# Fitting an antibody to a HicB-like antitoxin

The site on this HicB-like antitoxin domain-containing protein posed a mixed chemical problem. Its strands, helix and loops placed carboxylates, which are costly to strip of water, beside nonpolar side chains, which favor burial. An antibody Fv had to accommodate both.

Target sequence: MRKIKITAELIPAEEGGYVVYCPELDITTEGETIAEAIEMLKDAAKGYIEVVGIENIPHFSEKIVKEELELVVNG

Starting Fv: VH: QVQLVQSGAEVKKPGASVKVSCKASGYLFEFHLIHWVRQAPGQGLEWMGYISPYSGRTKYNEKFKGKATMTSDTSASTAYMELSSLRSDDTAVYYCAREGRGGLTLLYWGQGTTVTVSS VL: DIVMTQSPSTLSASVGDRVTITCKASQSIDNRLAWYQQKPGKAPKLLISDASSLQSGVPSRFSGSGSGTEFTLTISSLQPDDFATYFCQQYRNRPLTFGQGTKLEIK

Backbone model:
Amino acid sequence: MRKIKITAELIPAEEGGYVVYCPELDITTEGETIAEAIEMLKDAAKGYIEVVGIENIPHFSEKIVKEELELVVNG
Amino acid sequence: QVQLVQSGAEVKKPGASVKVSCKASGYLFEFHLIHWVRQAPGQGLEWMGYISPYSGRTKYNEKFKGKATMTSDTSASTAYMELSSLRSDDTAVYYCAREGRGGLTLLYWGQGTTVTVSS
Amino acid sequence: DIVMTQSPSTLSASVGDRVTITCKASQSIDNRLAWYQQKPGKAPKLLISDASSLQSGVPSRFSGSGSGTEFTLTISSLQPDDFATYFCQQYRNRPLTFGQGTKLEIK
């Protein structure tokens, strides 16, 4: 188990509610309140990572993060 | 590649209903929104609303509440929009679209479905 | 609703011309503005997001500027492929709203 950082970008509506975008994962969902939107995004992010695999997400790839120098081309 | 493929053109009489489909491919369907946009003949674009397949929740432009019903089927990677109690002024091209990066720009569009309502 | 007003409604121009289309929002939308191109019988195509960020694959002769309530789309040297209708769209608030469109025609 490891901690990762993601960003929740919240876009409000005049009639209430939010569209929530995560740039690191390029996923979108929504919520009625800020708290709900954040929880919805966290839940969706976990599901997305389980399906895709963290090694296949460019932002979290070891080729991008660790030594900033080493390249491994096998996904 | 992200693709949205819509169902074919429909000709309907006033009072009928129509259900337009939008089949998505090239991405994980439930992790993005599907928007619906209408364009009446010779007119501009009107945002009708979106559905989040992840939550099942919809947001409608108030103008289309009661007219449009948006649903989705994640197992089929397909979004639907039903228009009820059709009138002649519902004649339009209806597009589905998926947001791009940043959440609310409309980057990927279906080819459009023409719905014609005539007596 | 945030009303988006484009001008002009129709613009006649020649290949090679520099053209500018403006879009005015009824209240501040910060930089949350997109530009779309639409040709007859086709879906709109996203050109620019965040007022000035060019979408991948869009020719560099297209540019956008502005913030707050006034925005412009500029085509620096008009090409035959650029004759189309152009729409601005705000995404600061729902409902998402579009300008009425600007038809760019061959002079």

All structures and binding outcomes here were computed by a model, not measured. Numbering is sequential along each chain. Antibody residues are marked VH or VL, and unmarked residues belong to the target. Each mutant was built on, and compared with, the incumbent, the best design so far.

## 1. Neighbors in CDR-L3

Once VL Asn93Ile + VL Arg94Tyr were in the sequence, predicted affinity was higher. VL Asn93 had lacked a steady partner, whereas isoleucine lay against Pro12, Ala13 and Glu14. The tyrosine kept arginine's contacts, reached Ile11 and Val19, and added a backbone hydrogen bond to Pro12. Covering this nonpolar patch plausibly outweighed a lost salt bridge between VH Lys59 and Glu32. Both changes were carried forward.

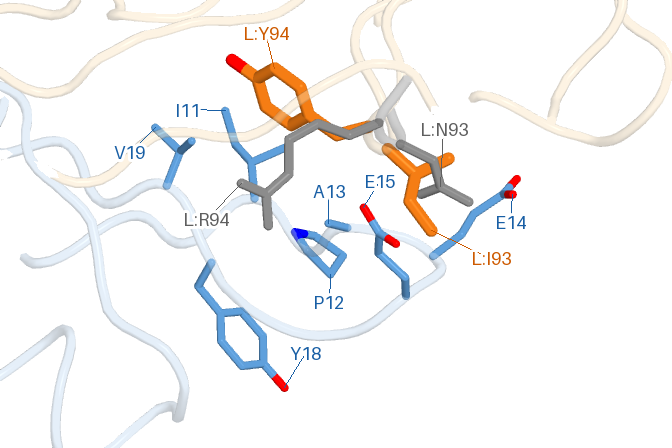
VL Asn93Ile + VL Arg94Tyr, with old side chains gray, new ones orange, and target residues, including Ile11, Pro12, Ala13, Glu14 and Val19, blue. Only one of the repeated predictions is pictured each time, with dashes for its possible hydrogen bonds; some don't hold up in repeat predictions, and the text doesn't count them.

## 2. Two phenylalanines

Taken together, VH Tyr54Phe + VL Ile93Phe appeared to disfavor modelled binding. VH Phe54 still touched the helix but lost tyrosine's hydrogen bonds to Asp43 and Ala44. VL Phe93 kept Glu14 while releasing Pro12 and Ala13. Either loss could have been responsible.

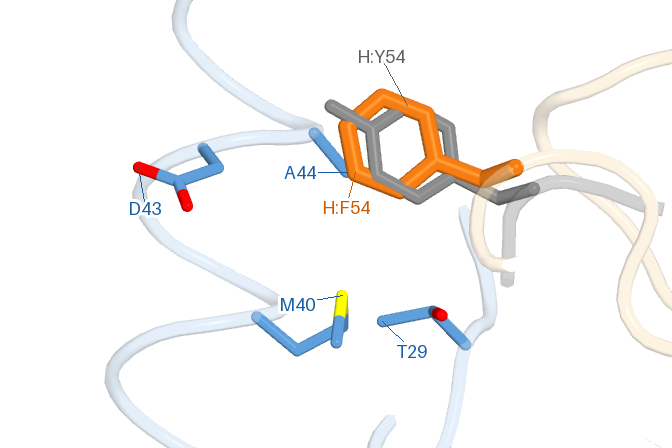
VH Tyr54Phe beside Met40, Asp43 and Ala44.

## 3. Neighbors in CDR-H3

For VH Gly100Pro + VH Arg101Leu, the prediction was a loss in affinity. Leucine stayed against Asp26 but could not replace arginine's salt bridge, a likely cost. Proline, like the glycine, only grazed the target, though it may have constrained the loop.

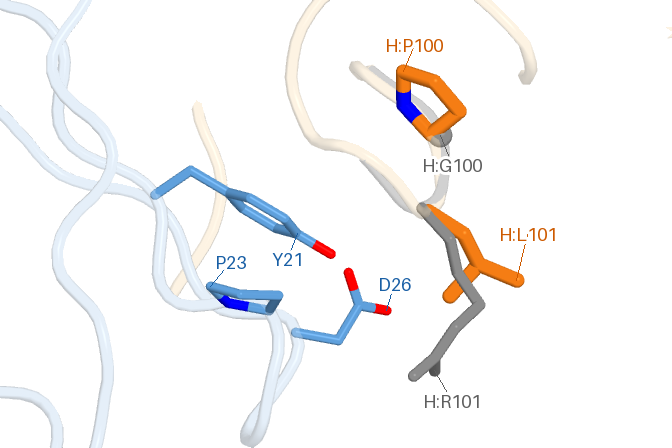
VH Gly100Pro + VH Arg101Leu near Tyr21, Pro23 and Asp26.

## 4. A carboxylate in CDR-H1

With VH Phe31Glu, the modelled interaction lost much strength against the incumbent. The ring had nestled among Ile27, Ala44, Gly47 and Tyr48. Glutamate kept the backbone hydrogen bond to Thr28 and added a bond to Tyr48's backbone, but lost Gly47. Burying a charge in this largely nonpolar pocket probably cost more than the new bond repaid.

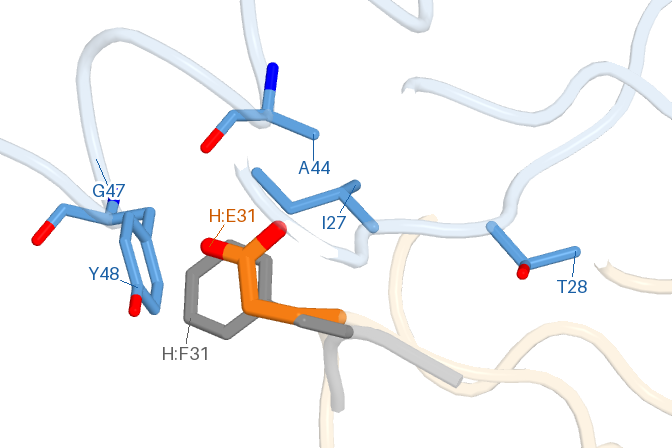
VH Phe31Glu among Ile27, Ala44, Gly47 and Tyr48.

## 5. Two acidic side chains

The VH Leu33Glu + VH Gly103Asp mutant, modelled with the target, was a far weaker binder. It yielded no reliable pose, so its contacts were unknown. The leucine had covered Val19 and Thr28, and the glycine had brushed Ile11, Tyr21 and Thr28. Carboxylates presumably suited this uncharged patch on an acidic target poorly.

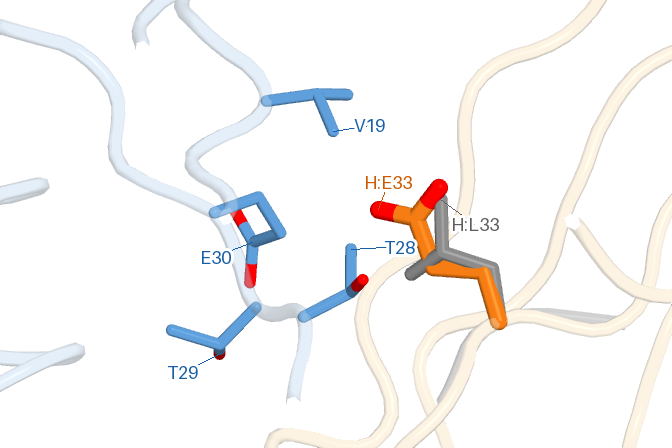
VH Leu33Glu with Val19, Thr28 and Glu30.

## 6. Smaller residues in CDR-H1 and CDR-H2

The computed verdict on VH Leu28Val + VH Tyr50Gly was detrimental. Valine preserved leucine's contacts with Tyr48 and Val51, whereas glycine gave up tyrosine's contact with Val19. VH Lys59 also lost its hydrogen bond to Gly16. The missing ring seemed the likelier cause, although it was not tested alone.

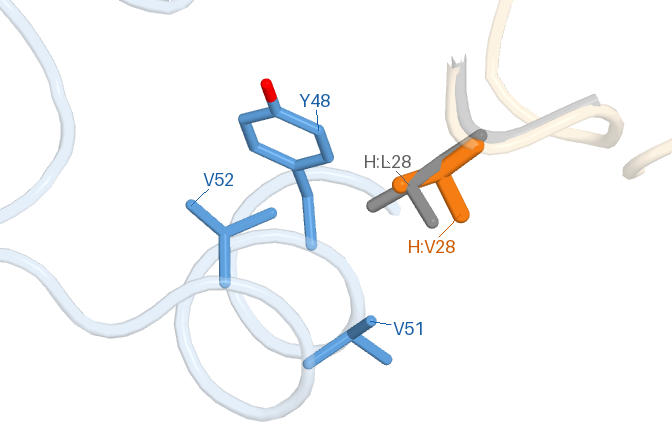
VH Leu28Val beside Tyr48, Val51 and Val52.

## 7. Changes in CDR-H1 and CDR-L3

Once VH Phe31Ile + VL Ile93Lys were in place, predicted affinity was far lower. VH Ile31 retained Ile27 and Tyr48 but no longer reached Ala44 or Gly47, suggesting an underfilled pocket, and VH Leu28 lost Val51. The lysine traded contact with Ala13 for a salt bridge to Glu14, which did not rescue the pair.

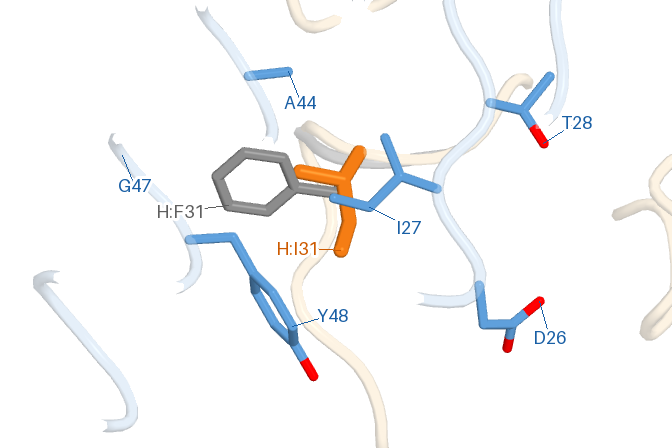
VH Phe31Ile among Ile27, Ala44, Gly47 and Tyr48.

## 8. Changes in CDR-H2 and CDR-L1

As a pair, VH Thr58Ala + VL Arg32Lys appeared to favor modelled binding. Neither position touched the target steadily, before or after. VH Arg57 gained packing against Glu32, but the contacts offered no clear explanation. Both changes joined the incumbent.

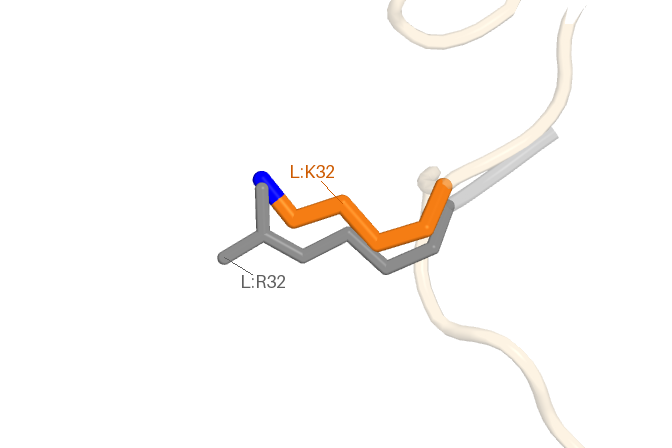
VL Arg32Lys, with no target residue near enough to draw.

## 9. Polar residues in CDR-H1 and CDR-L3

The reading on VH Leu33Thr + VL Tyr91Arg was a predicted drop in affinity. The shorter, more polar threonine lost Val19 and only skimmed Thr28. Arginine, like the tyrosine before it, scarcely reached Ile11. Reduced cover of the strands was a plausible cause, though the added charge could have contributed.

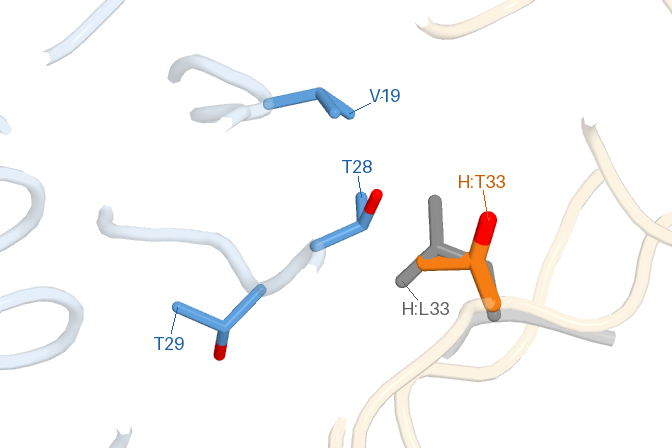
VH Leu33Thr beside Val19, Thr28 and Thr29.

## 10. Larger residues in CDR-H2 and CDR-H3

With VH Ser52Asn + VH Gly102Met, the computed interaction kept roughly the incumbent's strength. Asparagine hydrogen-bonded to Thr29 and Glu30, which serine had hardly touched, but VH Ser55 and VH Arg57 lost some packing. Methionine found no steady partner, and the backbone bond to Tyr21 passed from VH Gly102 to VH Arg101. Gains and losses may have cancelled, and neither change was kept.

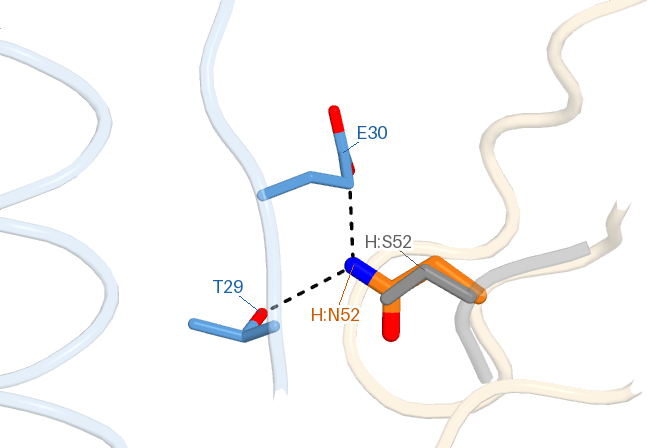
VH Ser52Asn beside Thr29 and Glu30.

## 11. Aromatic to aliphatic in CDR-L3

The VL Tyr94Ile mutant, modelled in complex, was a stronger binder and became the incumbent. Isoleucine kept tyrosine's packing on Ile11, Ala13 and Val19 and its backbone bonds to Pro12 and Glu14, while VH Gly102 lost its bond to Tyr21. These contacts did not explain the gain. Perhaps a compact, β-branched residue better suited the extended backbone that such pairing favors.

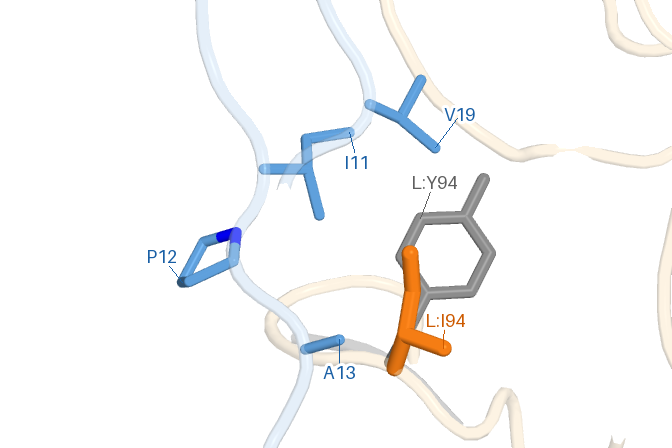
VL Tyr94Ile beside Ile11, Pro12, Ala13 and Val19.

## 12. An arginine and a tryptophan

For VH Tyr50Arg + VH Leu104Trp, the computed verdict was strongly detrimental. Arginine formed a salt bridge with Glu30 but abandoned Val19. Tryptophan added Val20 and Tyr21 to leucine's partners, Ile11 and Val19, while VH Lys59 exchanged Ala13 and Gly16 for Glu32. Lost cover of Val19, or crowding by the indole, may have outweighed the new contacts.

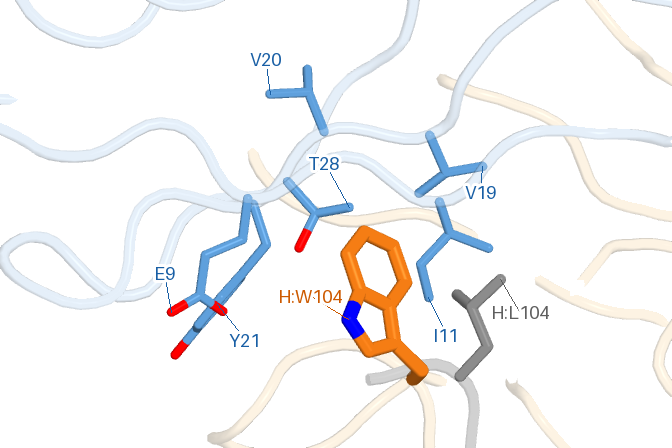
VH Leu104Trp near Ile11, Val19, Val20 and Tyr21.

## 13. Changes in both CDR3 loops

Once VH Arg101Phe + VL Ile94Arg were introduced, expected affinity fell sharply. Phenylalanine forfeited the salt bridge to Asp26 and made only glancing contacts. VL Arg94 kept the backbone pairing and bonded to Gly16, but released Ile11 and Val19. Removing a charge beside a carboxylate and adding one beside a nonpolar patch could each have hurt.

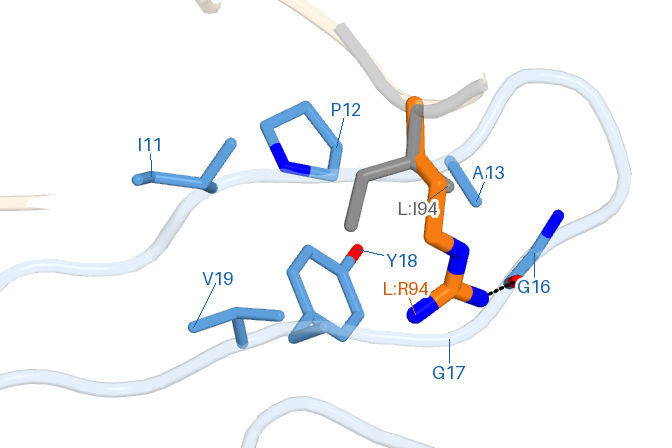
VL Ile94Arg near Ile11, Ala13, Gly16 and Val19.

## 14. A methionine and a valine

Taken together, VH Tyr54Met + VH Gly102Val appeared about neutral for predicted binding and were not kept. Methionine touched only Ala44, losing Met40, Asp43 and tyrosine's hydrogen bonds. Valine made no steady contact where glycine had grazed Glu9 and Tyr21. Unless the valine compensated indirectly, the tyrosine mattered less than its contacts suggested.

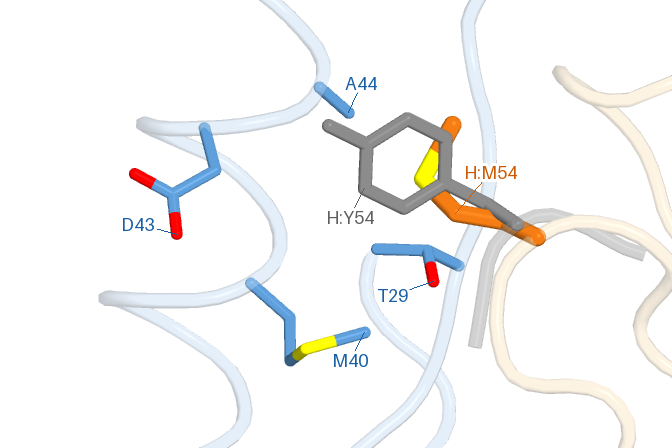
VH Tyr54Met beside Met40, Asp43 and Ala44.

## 15. Two aromatic positions in VH

For VH Phe31Met + VH Tyr50Ile, the prediction was a large loss in affinity. No trustworthy pose emerged to show the new contacts. Phenylalanine had occupied the pocket between Ile27 and the helix, and tyrosine had covered Val19 and Glu30. Side chains without rings may have fitted one or both sites poorly.

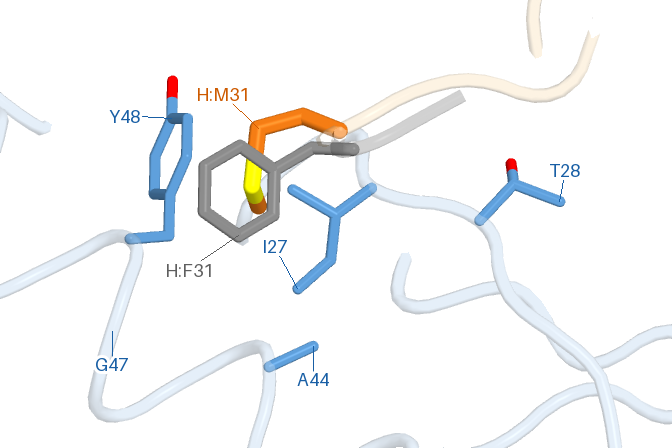
VH Phe31Met laid onto the incumbent's pose, with Ile27, Ala44, Gly47 and Tyr48.

## What the target asked of a binder

The best design was mutant 11, carrying VH Thr58Ala + VL Arg32Lys + VL Asn93Ile + VL Arg94Ile relative to the start. Its predicted binding was far better than that of the starting Fv.

Final Fv: VH: QVQLVQSGAEVKKPGASVKVSCKASGYLFEFHLIHWVRQAPGQGLEWMGYISPYSGRAKYNEKFKGKATMTSDTSASTAYMELSSLRSDDTAVYYCAREGRGGLTLLYWGQGTTVTVSS VL: DIVMTQSPSTLSASVGDRVTITCKASQSIDNKLAWYQQKPGKAPKLLISDASSLQSGVPSRFSGSGSGTEFTLTISSLQPDDFATYFCQQYRIIPLTFGQGTKLEIK

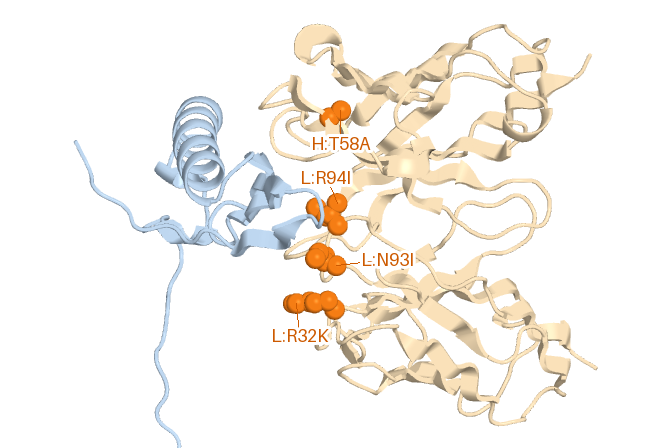
The final complex, with the target pale blue, the binder pale orange, and side chains differing from the start as orange spheres.

The predictions favored a closely fitted nonpolar core. Single changes gave the clearest evidence: phenylalanine over glutamate at VH 31, between strand and helix, and isoleucine over tyrosine at VL 94, against Ile11, Ala13 and Val19. Both positions also paired with the target's backbone.

Paired changes suggested, less certainly, keeping VH Leu33, VH Tyr50 and VH Leu104 around Val19, VL Ile93 beside Glu14, and a positive charge at VH 101 for Asp26. VH Arg57 bridged Glu30, Glu32 and Glu36 but was never varied, while VH 52, 54 and 102 tolerated some substitution.

The predictions disfavored mutants that put charge on the nonpolar patches, replaced the core's rings or resized its leucines, even when new hydrogen bonds or salt bridges formed.